# Mutations in a minibinder designed against a LIC11966 family surface protein

The starting design was a 65-residue minibinder that laid two helices across a largely helical face of its target, a LIC11966 family surface protein from Sphingobacteriaceae. All structures and changes in binding described here were computed, and none was measured experimentally.

Target sequence (possibly a single domain): MNSMTVINGGEKNITEMNSAMQAGDFDKAGKVQQEWSTALDKDIKKVEEIGDFNGDANLQTAILTGLKGYKKIVAEDYPKLIDLRKNKKEDPATEQQLLNNINNALEVMANGVNEASGKFERDHAKK

Starting design: SLLRRLRRRLLRLLRRVMKSGLTEESKKYIKKFVEIFIASLEVPDDEYGDDEEDEEEEKKKKKRN

This is the structural model for those sequences.
Amino acid sequence: MNSMTVINGGEKNITEMNSAMQAGDFDKAGKVQQEWSTALDKDIKKVEEIGDFNGDANLQTAILTGLKGYKKIVAEDYPKLIDLRKNKKEDPATEQQLLNNINNALEVMANGVNEASGKFERDHAKK
Amino acid sequence: SLLRRLRRRLLRLLRRVMKSGLTEESKKYIKKFVEIFIASLEVPDDEYGDDEEDEEEEKKKKKRN
């Protein structure tokens, strides 16, 4: 489990999703997808409530963009992946595209946060 | 892999920020965002719940699938 036990059930969601799909328990996979989407909504709300720093919303915006992109993957791409596997559709191109979308969204999210955090540090150092 | 690499990058960023010349107010602000973001990545670590015998209520239902 990464970092803390209070991670909104984060490790739980990925672990349970993978386990459910490997076991063919697609009802559970669907429930995990819903719980995961709800957990991300709560994270987005926490970030919205923090607000800007003296008029500088750049960091908040970057975090929101990343979280909303991840939420979109969980809300849209994971149900498609579940459906492909549930119905045993032989569509490796679509499955690979879904997996690529998930990984790309995570990378874009992290890169944007790193850039915004660096800019925040430069803009606010010793001021 | 990817998630683990991203988490490590963010933790390194946090260490840099805490040693920086930022004010305490600025450090507190950026820390709030980075901690929420790290939690959302769901990267595994060694930390587990510390009580394993919580069956009672309801029992709830320890085998909630």

On binder helix 1, L3 and L6 lay against target L106, and R9 hydrogen-bonded to target N111. Helix 2 set Y29, I30, F33 and F37 along a hydrophobic stretch that included target I50, F53, L59, I63, V113 and F120. Between the helices, binder L22 met target E121, H124 and A125.

## Trial 1: L22→A

The predicted outcome of L22→A was a large gain of affinity over the starting design, and the mutation was carried forward. Alanine in this loop kept the contact with target A125 but gave up E121 and H124. The binder shifted, bringing its L2 against target E107 and A110 and its V17 against target A125. The smaller side chain may have let the helices settle more favorably.

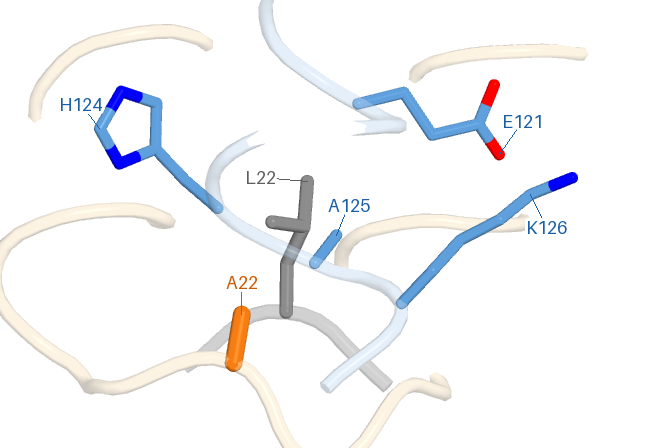
L22→A, with the old side chain in gray, the new one in orange, and target E121, H124, A125 and K126 in blue. The close-ups each come from a single predicted structure, whose polar contacts are dashed; only those that persist from model to model count as bonds in the text.

## Trial 2: V34→M

In predicted binding, the V34→M variant greatly underperformed the best design so far. Neither side chain at this helix 2 position touched the target consistently, yet the binder moved and its I30 left target L59. The effect was presumably indirect.

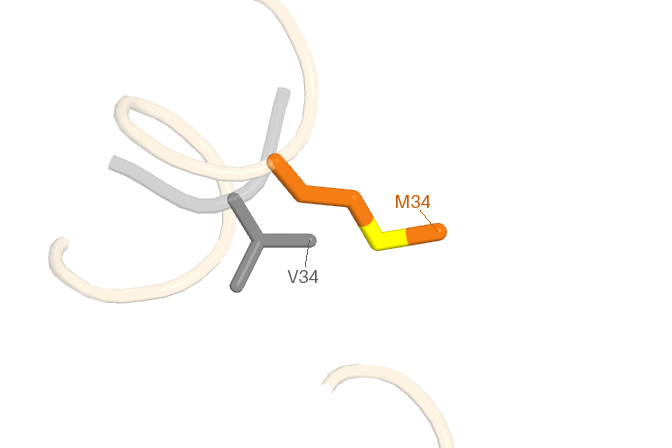
V34→M, with no target residue near enough to be drawn.

## Trial 3: F33→A/S40→V

For F33→A/S40→V, predicted binding was higher, and both mutations joined L22→A in the best design so far. On helix 2, F33 had contacted target V47, I50, L59, Q60 and I63, a patch that alanine only grazed in the shifted pose. V40 kept serine's contact with target D43 and added L67. This new nonpolar contact may have helped, as may the removal of a bulky ring, but neither mutation was tested alone.

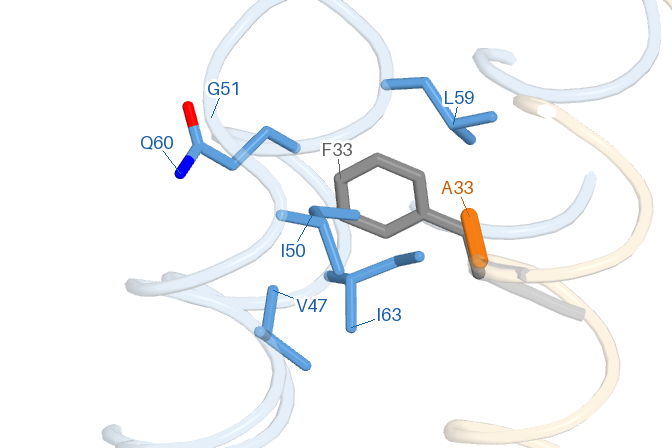
F33→A beside target V47, I50, L59, Q60 and I63.

## Trial 4: K32→E/E47→K

K32→E/E47→K gave a predicted loss of affinity and was dropped. Residue 32, on binder helix 2, still lay against target I50, and binder loop residue 47 had no stable contact in either form. The pose changed, drawing binder L2 and L3 off target L106. The contacts did not reveal which charge reversal mattered.

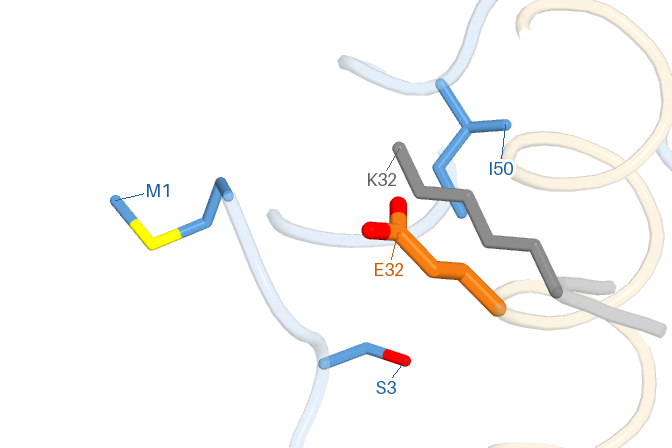
K32→E near target M1, S3 and I50.

## Trial 5: L3→Y

The L3→Y variant's modelled binding fell far short of the best design so far. Near the start of helix 1, leucine had touched target E11 and L106, whereas tyrosine retained only L106. A large ring with a polar tip may fit this site less well than a branched aliphatic chain.

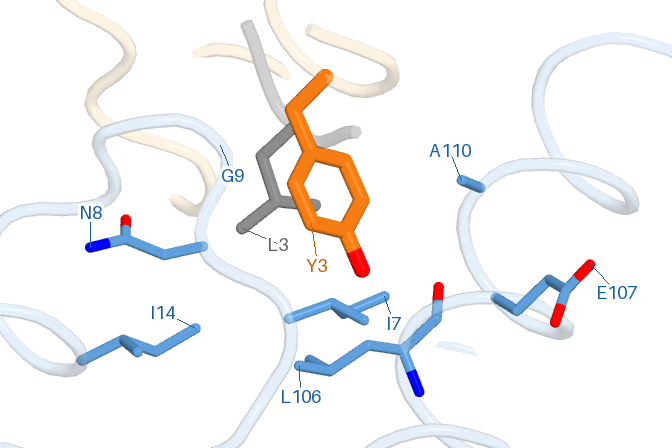
L3→Y among target I7, I14, L106 and A110.

## Trial 6: V34→M

For V34→M, now in a binder carrying A33 and V40, predicted binding was much lower. Unlike valine, methionine reached from helix 2 to target V113 and S117. The binder shifted, however, and its L10 lost target V113 while its L2 lost target A110. The longer side chain apparently gained contacts at the expense of existing ones.

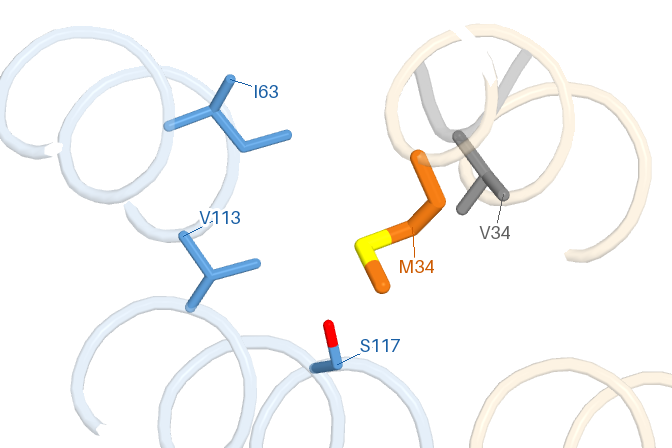
V34→M with target I63, V113 and S117.

## Trial 7: E25→R

A large loss of affinity was predicted for E25→R. Early in helix 2, glutamate had rested against target F53 and hydrogen-bonded to target N54, while arginine held no lasting contact. A carboxylate can accept a hydrogen bond from asparagine and an arginine side chain cannot, which may account for the difference.

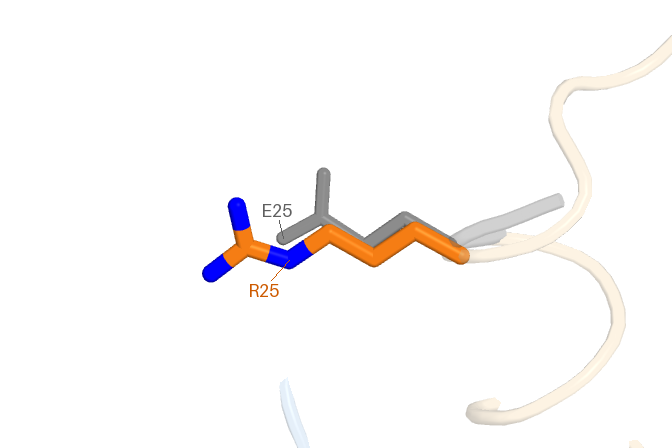
E25→R, with the old binder overlaid on the new pose and no target residue near enough to be drawn.

## Trial 8: V34→M/A39→S

The V34→M/A39→S variant was predicted to bind far more weakly than the best design so far. Neither original helix 2 residue had engaged the target steadily. Methionine now met target L59 and I63, and serine brushed target D43. As in both earlier trials with M34, the binder moved, suggesting that this side chain disturbed its seating.

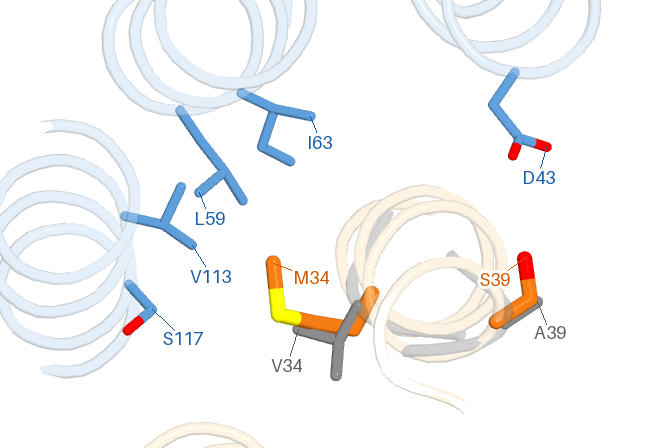
V34→M/A39→S with target D43, L59, I63, V113 and S117.

## Trial 9: L2→A/L6→I

For L2→A/L6→I, both on helix 1, computed binding was much lower. L2 had spanned target L106, E107 and A110, but alanine reached only L106. Isoleucine at position 6 kept target A110 and added M109 and V113. These additions may not have offset the losses at position 2 and at binder V17, which left target E121 and A125.

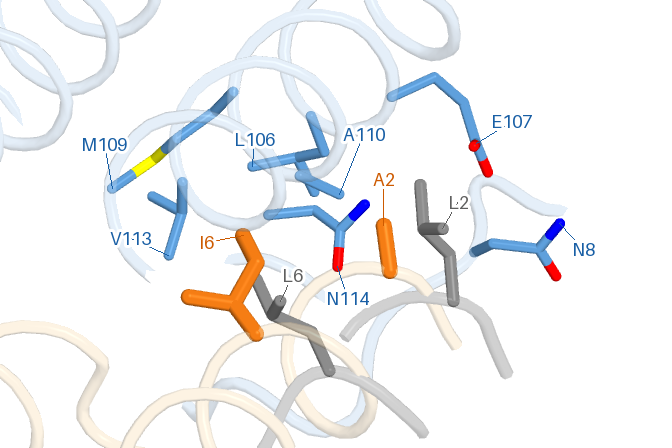
L2→A/L6→I facing target L106, E107, M109, A110 and V113.

## Trial 10: F37→K

The predicted outcome of F37→K was a large loss of affinity. Phenylalanine had projected from helix 2 into a cluster of target I63, L67, M109 and V113, and the lysine variant could not be placed reliably. Burying a charge among these nonpolar side chains would probably be costly.

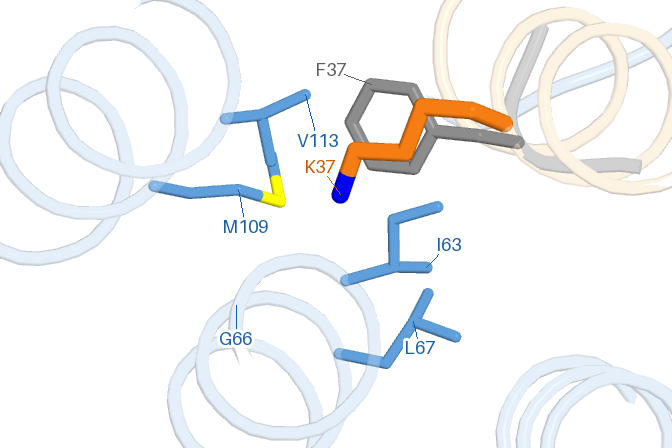
F37→K with target I63, L67, M109 and V113.

## Trial 11: S26→D/E42→A

In modelled binding, the S26→D/E42→A variant trailed the best design so far by a wide margin. S26, on helix 2, had touched target F120. Binder loop residue E42 had formed a backbone hydrogen bond with target K12 and had also hydrogen-bonded to target N13. The new pose was uncertain, so a charge beside the aromatic ring and a weakened loop attachment both remained possible causes.

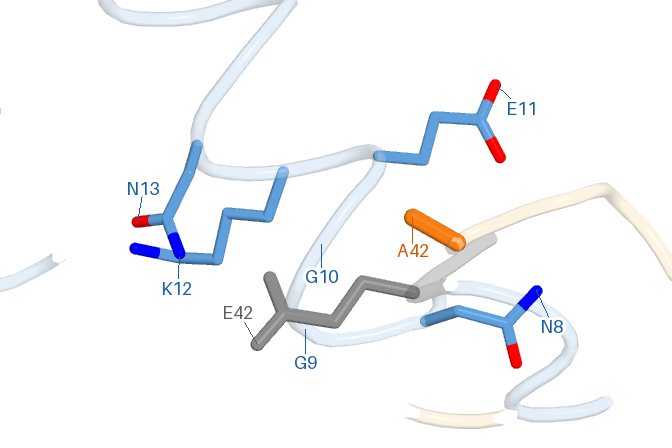
E42→A near target G10, E11, K12 and N13.

## Trial 12: S26→Y

For S26→Y, predicted binding was far lower. Serine had met only target F120, whereas tyrosine also reached F53, H124 and A125. Meanwhile, binder V17 and A22 both lost target A125. The ring seemed to crowd the region where the binder's helices join, displacing its neighbors.

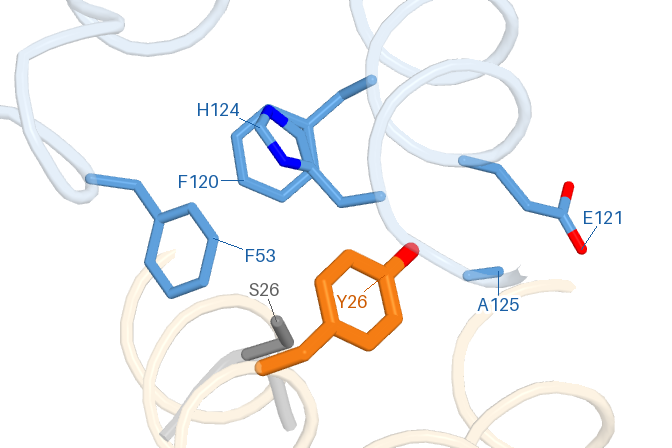
S26→Y beside target F53, F120, H124 and A125.

## Trial 13: S1→T/D50→N

S1→T/D50→N led to a predicted loss of affinity. The binder's first residue only skimmed the target, near G9 and E11 as serine and near N8 and G9 as threonine. Binder loop residue 50 had no persistent contact before or after. These marginal contacts did not explain the result.

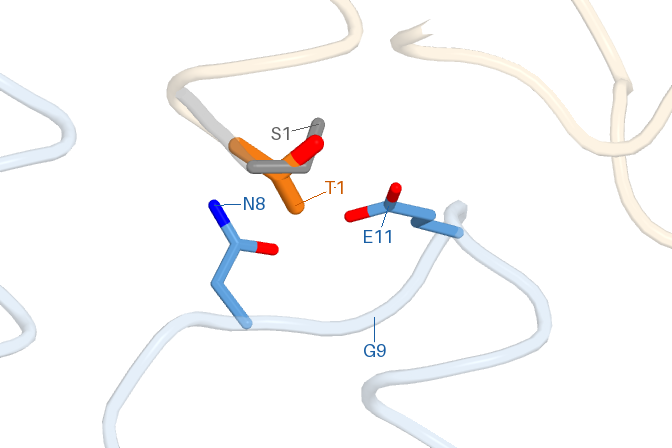
S1→T near target N8, G9 and E11.

## Trial 14: I30→V/P44→Y

The I30→V/P44→Y variant greatly underperformed the best design so far in predicted binding. I30, on helix 2, had sat against target L59 and F120, while binder loop residue P44 had lightly touched target G10. No dependable pose emerged for the variant. Valine may have underfilled the hydrophobic site, or replacing proline may have altered the loop.

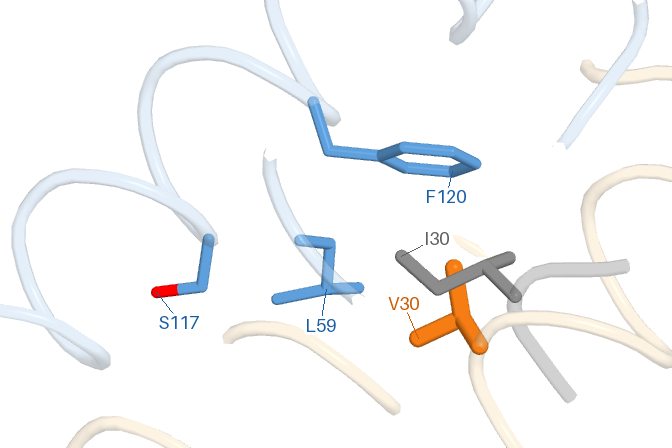
I30→V with target L59, S117 and F120.

## Trial 15: L3→Q

For L3→Q, modelled binding was lower. The binder shifted, and glutamine lost leucine's contact with target E11 and scarcely reached target L106. Together with the tyrosine result, this suggested that the site preferred an aliphatic side chain to a more polar or bulkier one.

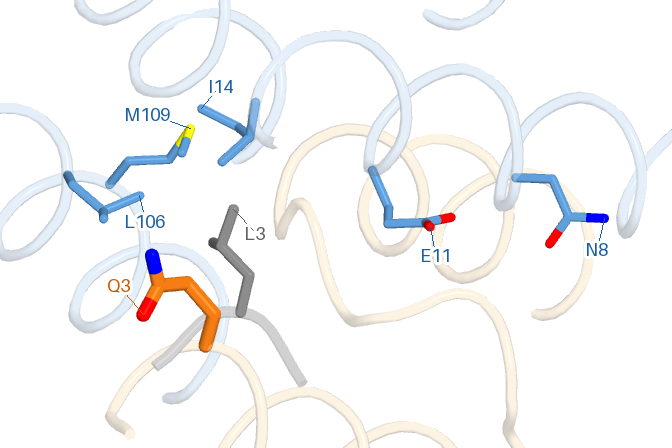
L3→Q among target E11, I14, L106 and M109.

## Trial 16: L2→K/L10→F

A loss of affinity was predicted for L2→K/L10→F, both on helix 1. Lysine made only glancing contact with target N103 and E107, where leucine had covered L106, E107 and A110. Phenylalanine kept target V113 and added A110 and N114, but the binder moved and its V17 and A22 left target A125. Either lost nonpolar contact at position 2 or extra bulk at position 10 could have been responsible.

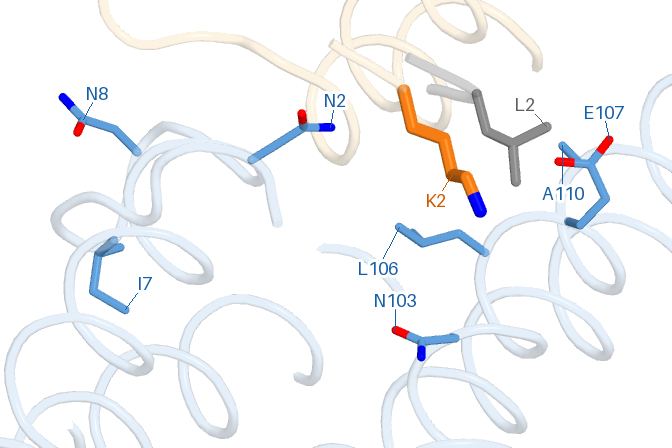
L2→K near target N103, L106, E107 and A110.

## Trial 17: I30→R/V40→I

The I30→R/V40→I variant's predicted binding fell far below that of the best design so far. On helix 2, I30 had contacted target L59 and F120, and V40 had contacted target D43 and L67. The variant's placement was too uncertain to assign new contacts. A charged arginine in a hydrophobic site seemed the likelier cause, although its effect was not isolated.

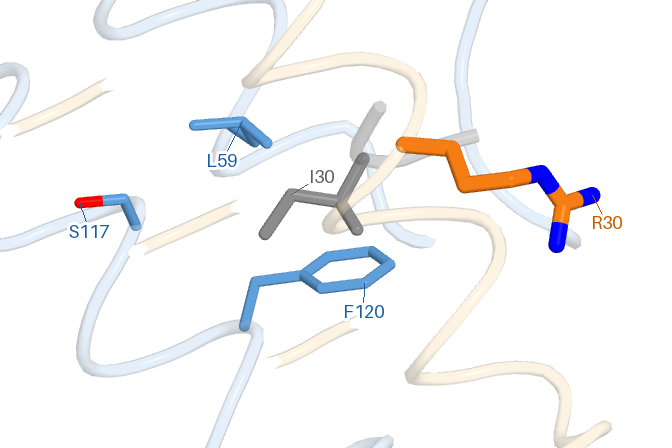
I30→R with target L59, S117 and F120, the variant overlaid on the earlier design's pose.

## Trial 18: L3→H/Y29→R

For L3→H/Y29→R, predicted binding was much lower. Histidine on helix 1 kept target L106, lost E11, and gained I14 and a hydrogen bond to Y70. On helix 2, Y29 had nestled against target I50 through F53 and F120, hydrogen-bonding to the G51 backbone. In the shifted pose, arginine kept target I50 and F53 and bonded to the D52 backbone instead. The new hydrogen bonds may not have compensated for the lost aromatic and aliphatic packing.

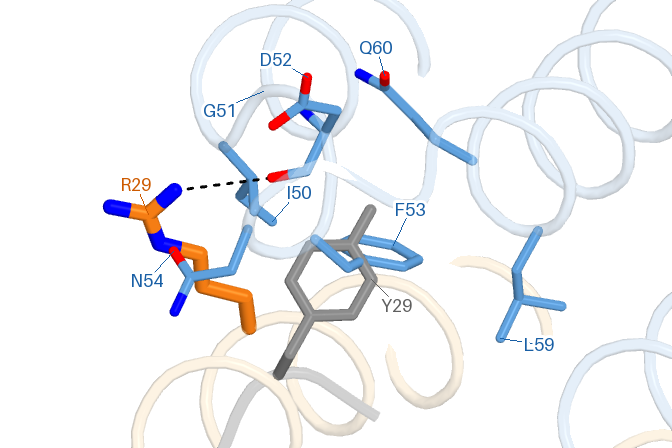
Y29→R beside target I50, G51, D52 and F53.

## The final design and the target's preferences

The best design overall was L22→A/F33→A/S40→V, from trial 3. It had a confidently modelled interface and was predicted to bind far better than the starting design.

Final design: SLLRRLRRRLLRLLRRVMKSGATEESKKYIKKAVEIFIAVLEVPDDEYGDDEEDEEEEKKKKKRN

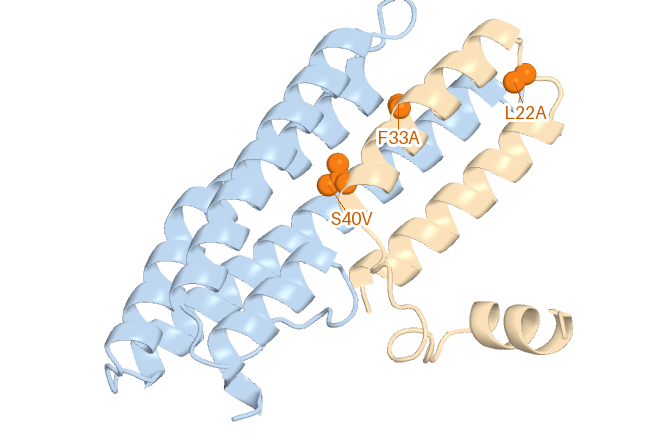
The final complex, with the target in pale blue, the binder in pale orange, and the side chains of L22→A/F33→A/S40→V as orange spheres.

The predictions favored a hydrophobic face on binder helix 2, with aromatic F37 among target I63, L67, M109 and V113, aliphatic I30 against target L59 and F120, and Y29 combining ring contacts with a hydrogen bond to target G51. On helix 1 they favored leucines at positions 2 and 3, around target L106. At the edges, binder E25 and E42 supplied hydrogen bonds to target N54 and N13, respectively. Single mutations supported binder L3, E25 and F37, whereas the evidence for the others came from paired changes.

The predictions also favored modest side chains at binder A22, S26 and V34, along with the combination of A33 and V40. They argued against placing charge in the hydrophobic patch, reversing the charge at binder position 25, and adding bulk at positions 26 or 34, where larger residues could touch more of the target and still lower the predicted affinity.